A tyrosine on an exposed strand of the competence protein ComK, from Robertmurraya, lay where two helices of a 93-residue minibinder came together, offering a ring to pack against and a hydroxyl to hydrogen-bond with. All structures and binding outcomes here were computed, and none came from an assay.

The target sequence: MVLLECYIINSNTLYIYGVYDRNGKQCTIVKELEKTFFVDDSPLHILENSIKCIGYDLKGAMSSAKWILGGEIHMPPVMINPLQGICLFSDKSAKNDDTIWFNPVHIVRTLSYKKKTYIEFTNGTTFIIHCSILAFNTKLQNAMQLRNITTEMGKNPRSMLMILDPNKRKPGSNPKKRKK

The starting binder: MDEIEKELEKLADKLLKDKDYFRGMGEKQLKRFVEFRVNEPIESEREEIMKKIAKGKGKEEVWKKFDKLDEKADKSVEKILKKLKKIKKKKKK

That tyrosine was ComK's Y118, which formed a patch with L111 and Y113 beneath binder helix 3. The long helix 2 ran from ComK's Y20 and D97, past Y15 and Y17, and along T125, T126 and F127. Each design was made from the running best, initially this starting binder.

The binder bearing R23W/G24A/E35D/E47D was predicted to underperform the running best by a wide margin. On helix 2, E35 had hydrogen-bonded to ComK's H130 and E47 had rested against E120 and G124, while the binder's R23 and G24 only grazed the target. The shorter aspartates may have lacked the reach, but the variant could not be placed reliably, and no single substitution can be blamed.

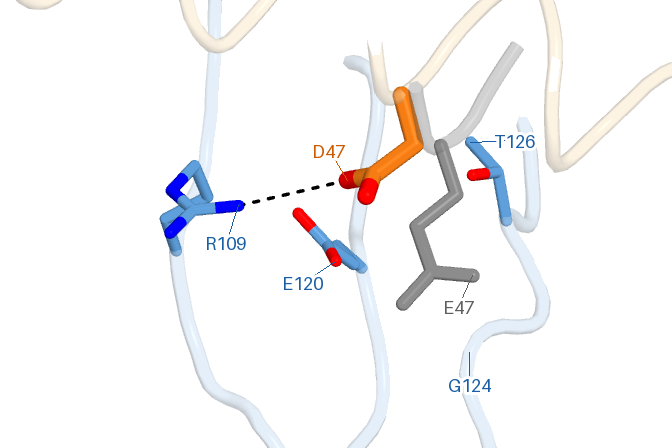
E47D beside ComK's R109, E120, G124 and T126, with the old side chain gray, the new one orange and target residues blue. In every panel, a dashed line is a polar contact in that particular model; some don't hold up in repeat predictions, and the text doesn't count them.

For the E43L/I53M variant, computed binding was far weaker than that of the running best. In helix 2, E43 had lain against ComK's T125 and T126, and I53 against L111. Leucine cannot hydrogen-bond to threonines and methionine is more flexible than isoleucine, but without a dependable pose either explanation remained a guess.

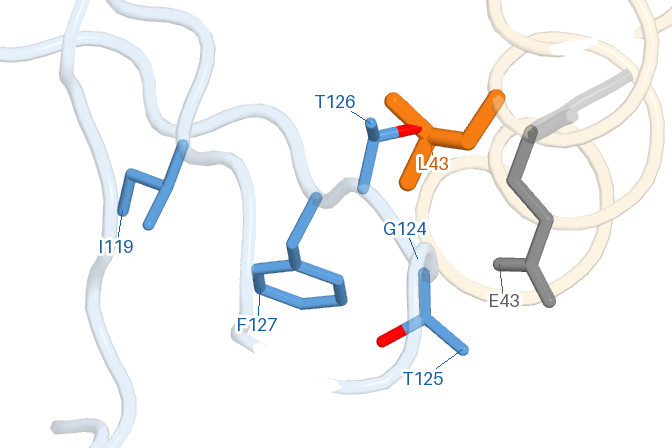
E43L, laid onto the earlier design's pose, near ComK's G124, T125, T126 and F127.

With R37F in place, the modelled binder appeared to underperform the running best. R37, on helix 2, had no lasting contact with ComK, and the variant's placement was uncertain, so the contacts did not explain the loss.

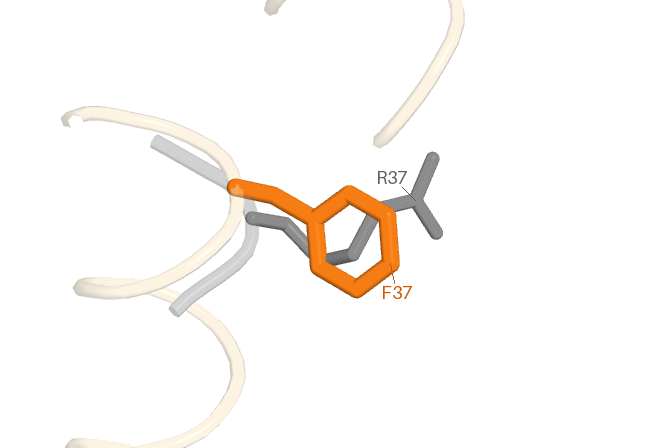
R37F, with no target residue close enough to be drawn.

Following F36D, predicted affinity increased over the running best. The phenylalanine, midway along helix 2, had nestled among ComK's Y15, Y17, I29, T36 and F127. Aspartate stayed against Y17 and F127 and added hydrogen bonds to Y15 and Y17. An aromatic patch can look as though it needs a greasy partner, but tyrosine hydroxyls are good donors to a carboxylate, which probably suited this one. F36D was carried forward.

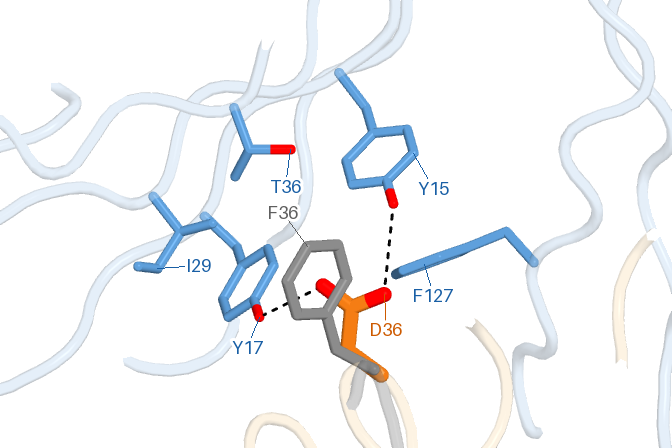
F36D among ComK's Y15, Y17, I29, T36 and F127.

Next came E35Q/K51E, probably indistinguishable from the running best in predicted binding. Q35 gave up the hydrogen bond to ComK's H130, and position 51, also on helix 2, only brushed the target's R109 with either charge. Gains elsewhere, including a hydrogen bond from binder R46 to target T126, may have compensated. Neither substitution was kept.

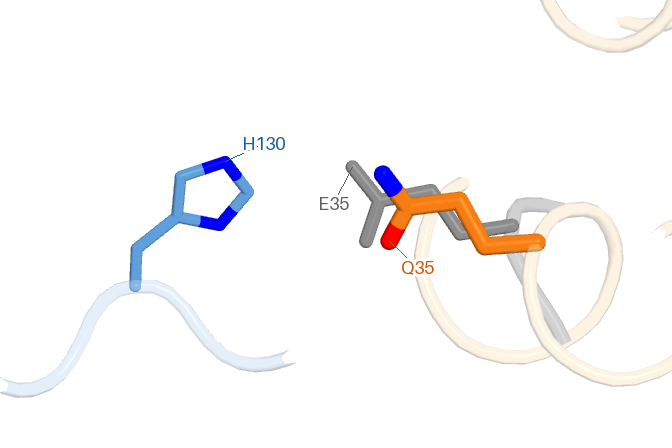
E35Q beside ComK's H130.

The design bearing E43S/E47R far outperformed the running best in the predictions. Where E43 had simply leaned on ComK's T125, the small serine fitted against both T125 and T126 and hydrogen-bonded to the side chain and backbone of T126. One helical turn along, R47 kept the packing against the target's E120 and G124 while removing a negative charge from beside E120. Closer fit and relief of repulsion could both have helped, and the pair went forward together.

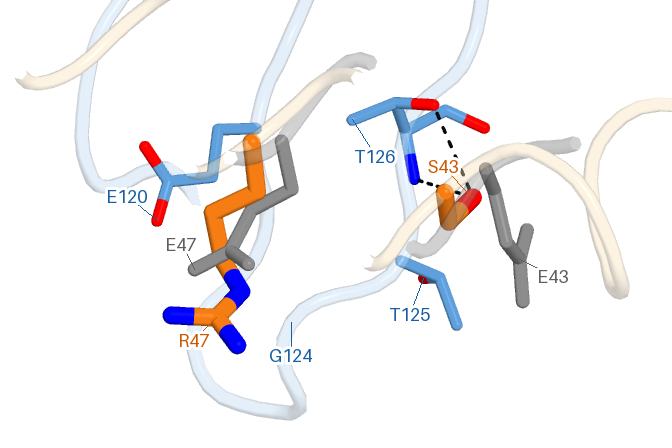
E43S and E47R with ComK's E120, G124, T125 and T126.

The E35V/D70L variant had much weaker predicted binding than the running best. Valine lost an already faint contact with ComK's H130. On helix 3, leucine lay against the target's Y113 and Y118 but could not reproduce the aspartate's hydrogen bond to Y118. Nonpolar side chains may have been poor partners for these polar groups, though the two effects were not separated.

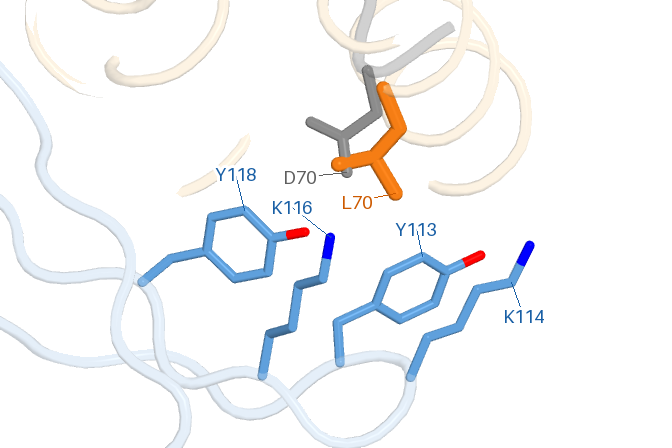
D70L near ComK's Y113, K114, K116 and Y118.

With R23I in place, the binder was predicted to match the running best. The arginine on helix 1 had touched ComK's R22, whereas isoleucine found no regular partner, suggesting that this contact mattered little. The substitution was left behind.

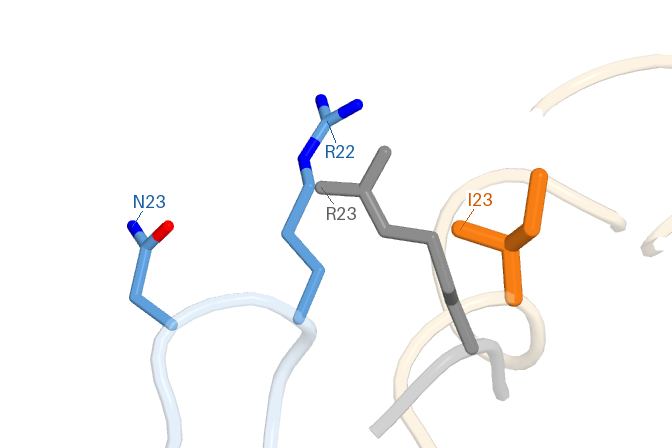
R23I near ComK's R22 and N23.

After Q29N/E35M/E40Q/S43P, computed affinity fell far below the running best, and no trustworthy pose emerged. These helix 2 substitutions shortened the side chain lying on ComK's Y20, replaced one skimming H130, neutralized the partner of K31 and removed the hydroxyl facing T126. Proline also tends to break helices, making it a plausible but unproven culprit.

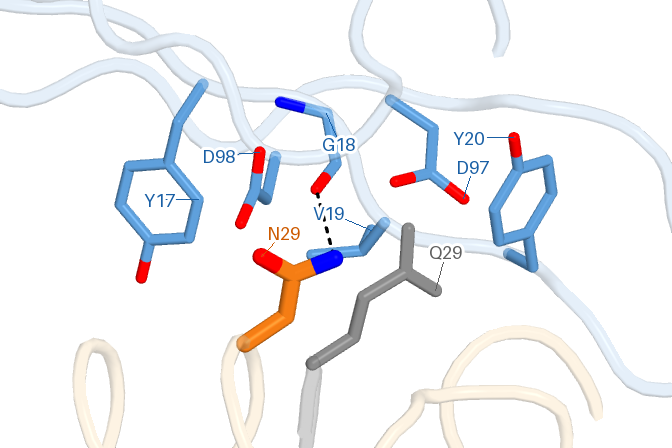
Q29N near ComK's V19, Y20, D97 and D98.

Then came F33I/N39L/W63Y/F66Y, predicted to be much looser than the running best. On helix 2, F33 had contacted ComK's M1 and I29, while N39 hardly reached the target. On helix 3, W63 and F66 had covered ComK's L111 and Y113, with F66 also meeting Y118. Tyrosines would change the shape and polarity of that cover, although the complex was too uncertain to show how.

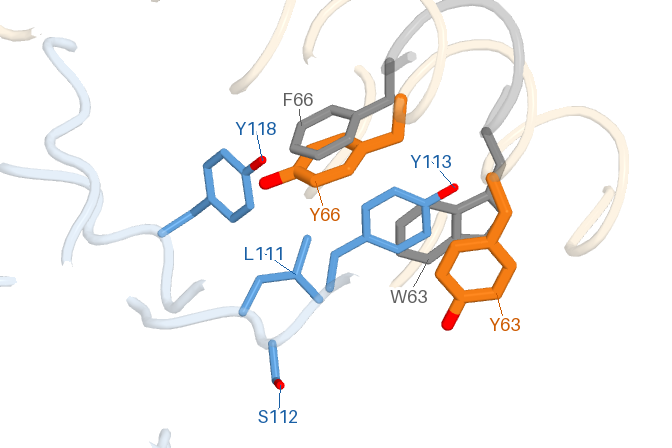
W63Y and F66Y with ComK's L111, S112, Y113 and Y118.

The binder bearing F33W/E40M/F66T/D67F was computed to underperform the running best severely, with no reliable placement. Besides enlarging position 33, it removed the F66 ring and the charges that had paired E40 with ComK's K31 and D67 with ComK's K114. D67 had also hydrogen-bonded to the target's Y113, so both packing and polar interactions may have suffered.

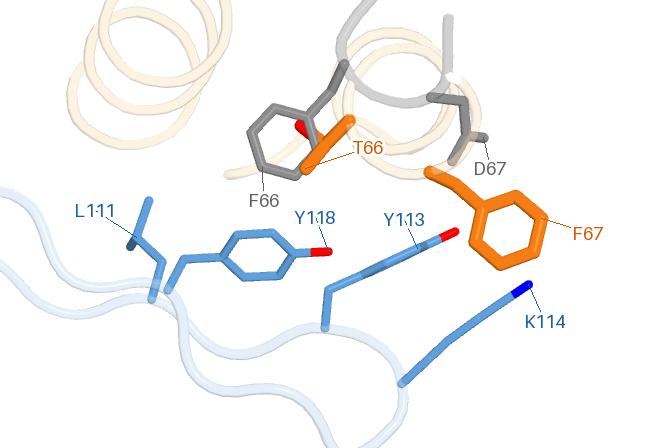
F66T and D67F with ComK's L111, Y113, K114 and Y118.

For the L11A variant, predicted binding was on par with the running best. Neither side chain at this helix 1 position engaged ComK steadily, and a few contacts shifted elsewhere to no net effect. L11 stayed.

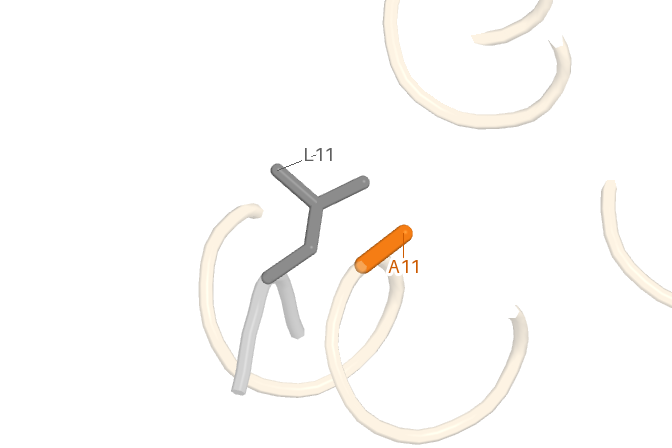
L11A, with no target residue near enough to be drawn.

With Y21W/R23H/Q29R/D36L in place, the modelled binder appeared to fall far short of the running best. W21 lost the tyrosine's contact with ComK's L3, H23 stayed against the target's R22, and R29 gained a salt bridge to its D97. L36 still touched ComK's Y17 and F127 but forfeited the hydrogen bonds to Y15 and Y17. That fitted the earlier preference for aspartate over phenylalanine, though the other substitutions may have contributed.

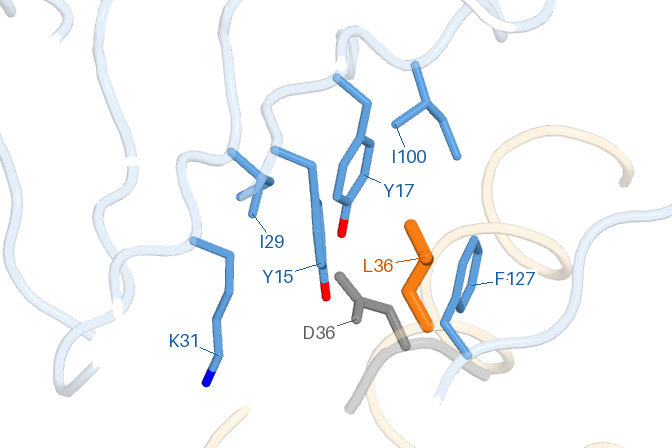
D36L among ComK's Y15, Y17, I29, K31 and F127.

Following D70N, predicted affinity held level with the running best. Asparagine moved its hydrogen bond and packing from ComK's Y118 to Y113. Neither the charge nor the bond to Y118 therefore seemed essential, and if leucine had hurt here earlier, lost polarity was the likelier reason. D70 was retained.

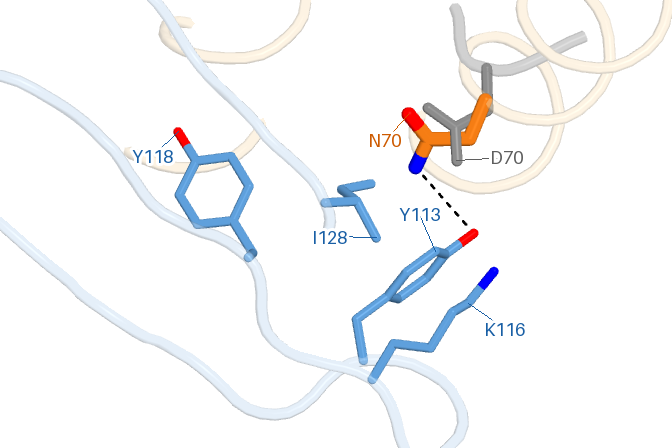
D70N near ComK's Y113, K116, Y118 and I128.

D20Q was probably indistinguishable from the running best in computed binding. The helix 1 aspartate had only skimmed ComK's R22, so little was lost when glutamine made no persistent contact. It was not adopted.

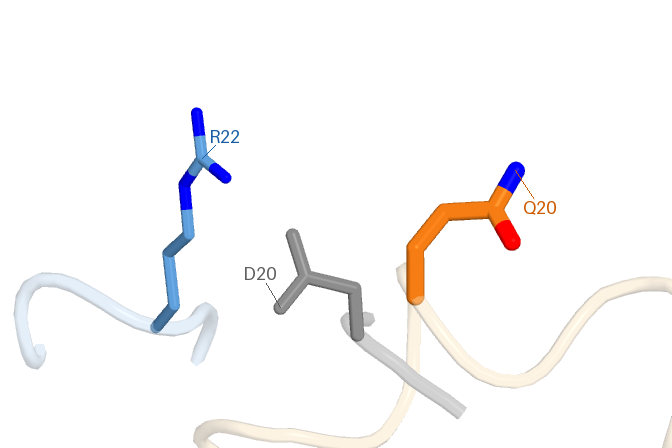
D20Q near ComK's R22.

The design bearing G26K/R32N/N39Q/K91R was predicted to outperform the running best. In the loop before helix 2, K26 reached ComK's Y20 and formed a salt bridge with D97, where glycine had offered nothing. N32 stayed on the target's Y17, let go of I100 and F127, and exchanged a backbone hydrogen bond at I128 for one at D98. The longer Q39 settled onto ComK's T126, F127 and I128, which asparagine had scarcely reached, while binder position 91 stayed out of contact. The new interactions presumably outweighed the losses, which included the salt bridge from binder E40 to target K31. All four substitutions were kept, with none individually credited.

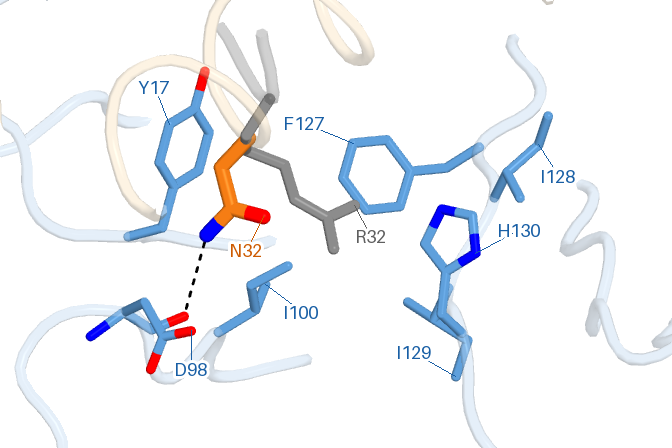
R32N near ComK's Y17, D98, I100, F127 and I128.

For the K26N/S43E/R47E/D74T variant, modelled binding was weaker than that of the running best. N26 and, on helix 3, T74 made hydrogen bonds in place of salt bridges to ComK's D97 and K116. E43 bonded to the target's T125 instead of T126, and E47 lost contact with its E120 and a backbone hydrogen bond to G124. Restoring both glutamates undid an earlier gain and probably explained part of the decline, so this design was set aside.

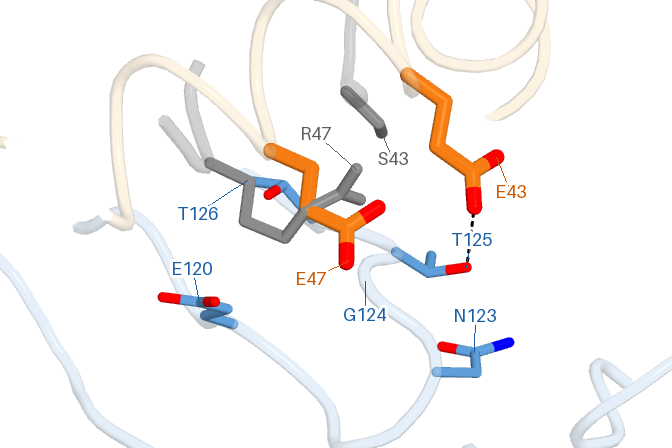
S43E and R47E with ComK's E120, G124, T125 and T126.

The best design overall carried G26K/R32N/F36D/N39Q/E43S/E47R/K91R and was predicted to bind far better than the start, with a confidently modelled interface.

Its sequence: MDEIEKELEKLADKLLKDKDYFRGMKEKQLKNFVEDRVQEPISSERREIMKKIAKGKGKEEVWKKFDKLDEKADKSVEKILKKLKKIKKKRKK

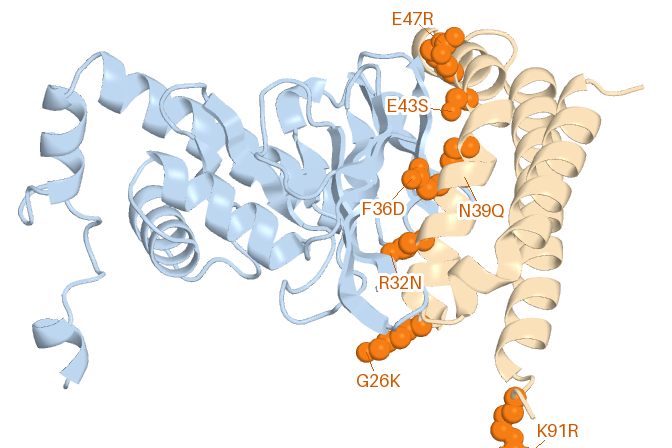
The whole final complex, with ComK pale blue, the binder pale orange and side chains that differ from the start as orange spheres.

The predictions favored a largely polar face on helix 2. The clearest case, isolated by a single substitution, was aspartate at 36, which hydrogen-bonded to ComK's Y15 and Y17 and in the final complex also paired with K31. Serine at 43 against the target's T126 and arginine at 47 beside its E120 were favored together. So were lysine at 26, asparagine at 32 and glutamine at 39, which met ComK's D97, the backbone of D98 and the strand around F127, respectively.

Hydrophobic packing centred on ComK's L111, Y113 and Y118, a patch covered by the binder's M50, I53, W63 and F66. Binder aspartates at 67, 70 and 74 bordered it and met the target's K114 and K116, with asparagine tolerated at 70. Single substitutions at 11, 20 and 23 on helix 1 made little predicted difference.

The predictions disfavored greasy residues at 36, phenylalanine at 37 and glutamates at 43 and 47 together. With less certainty, since the substitutions came in groups, they also argued against leucine or proline at 43, nonpolar replacements for the helix 3 aspartates, and disturbing W63 and F66.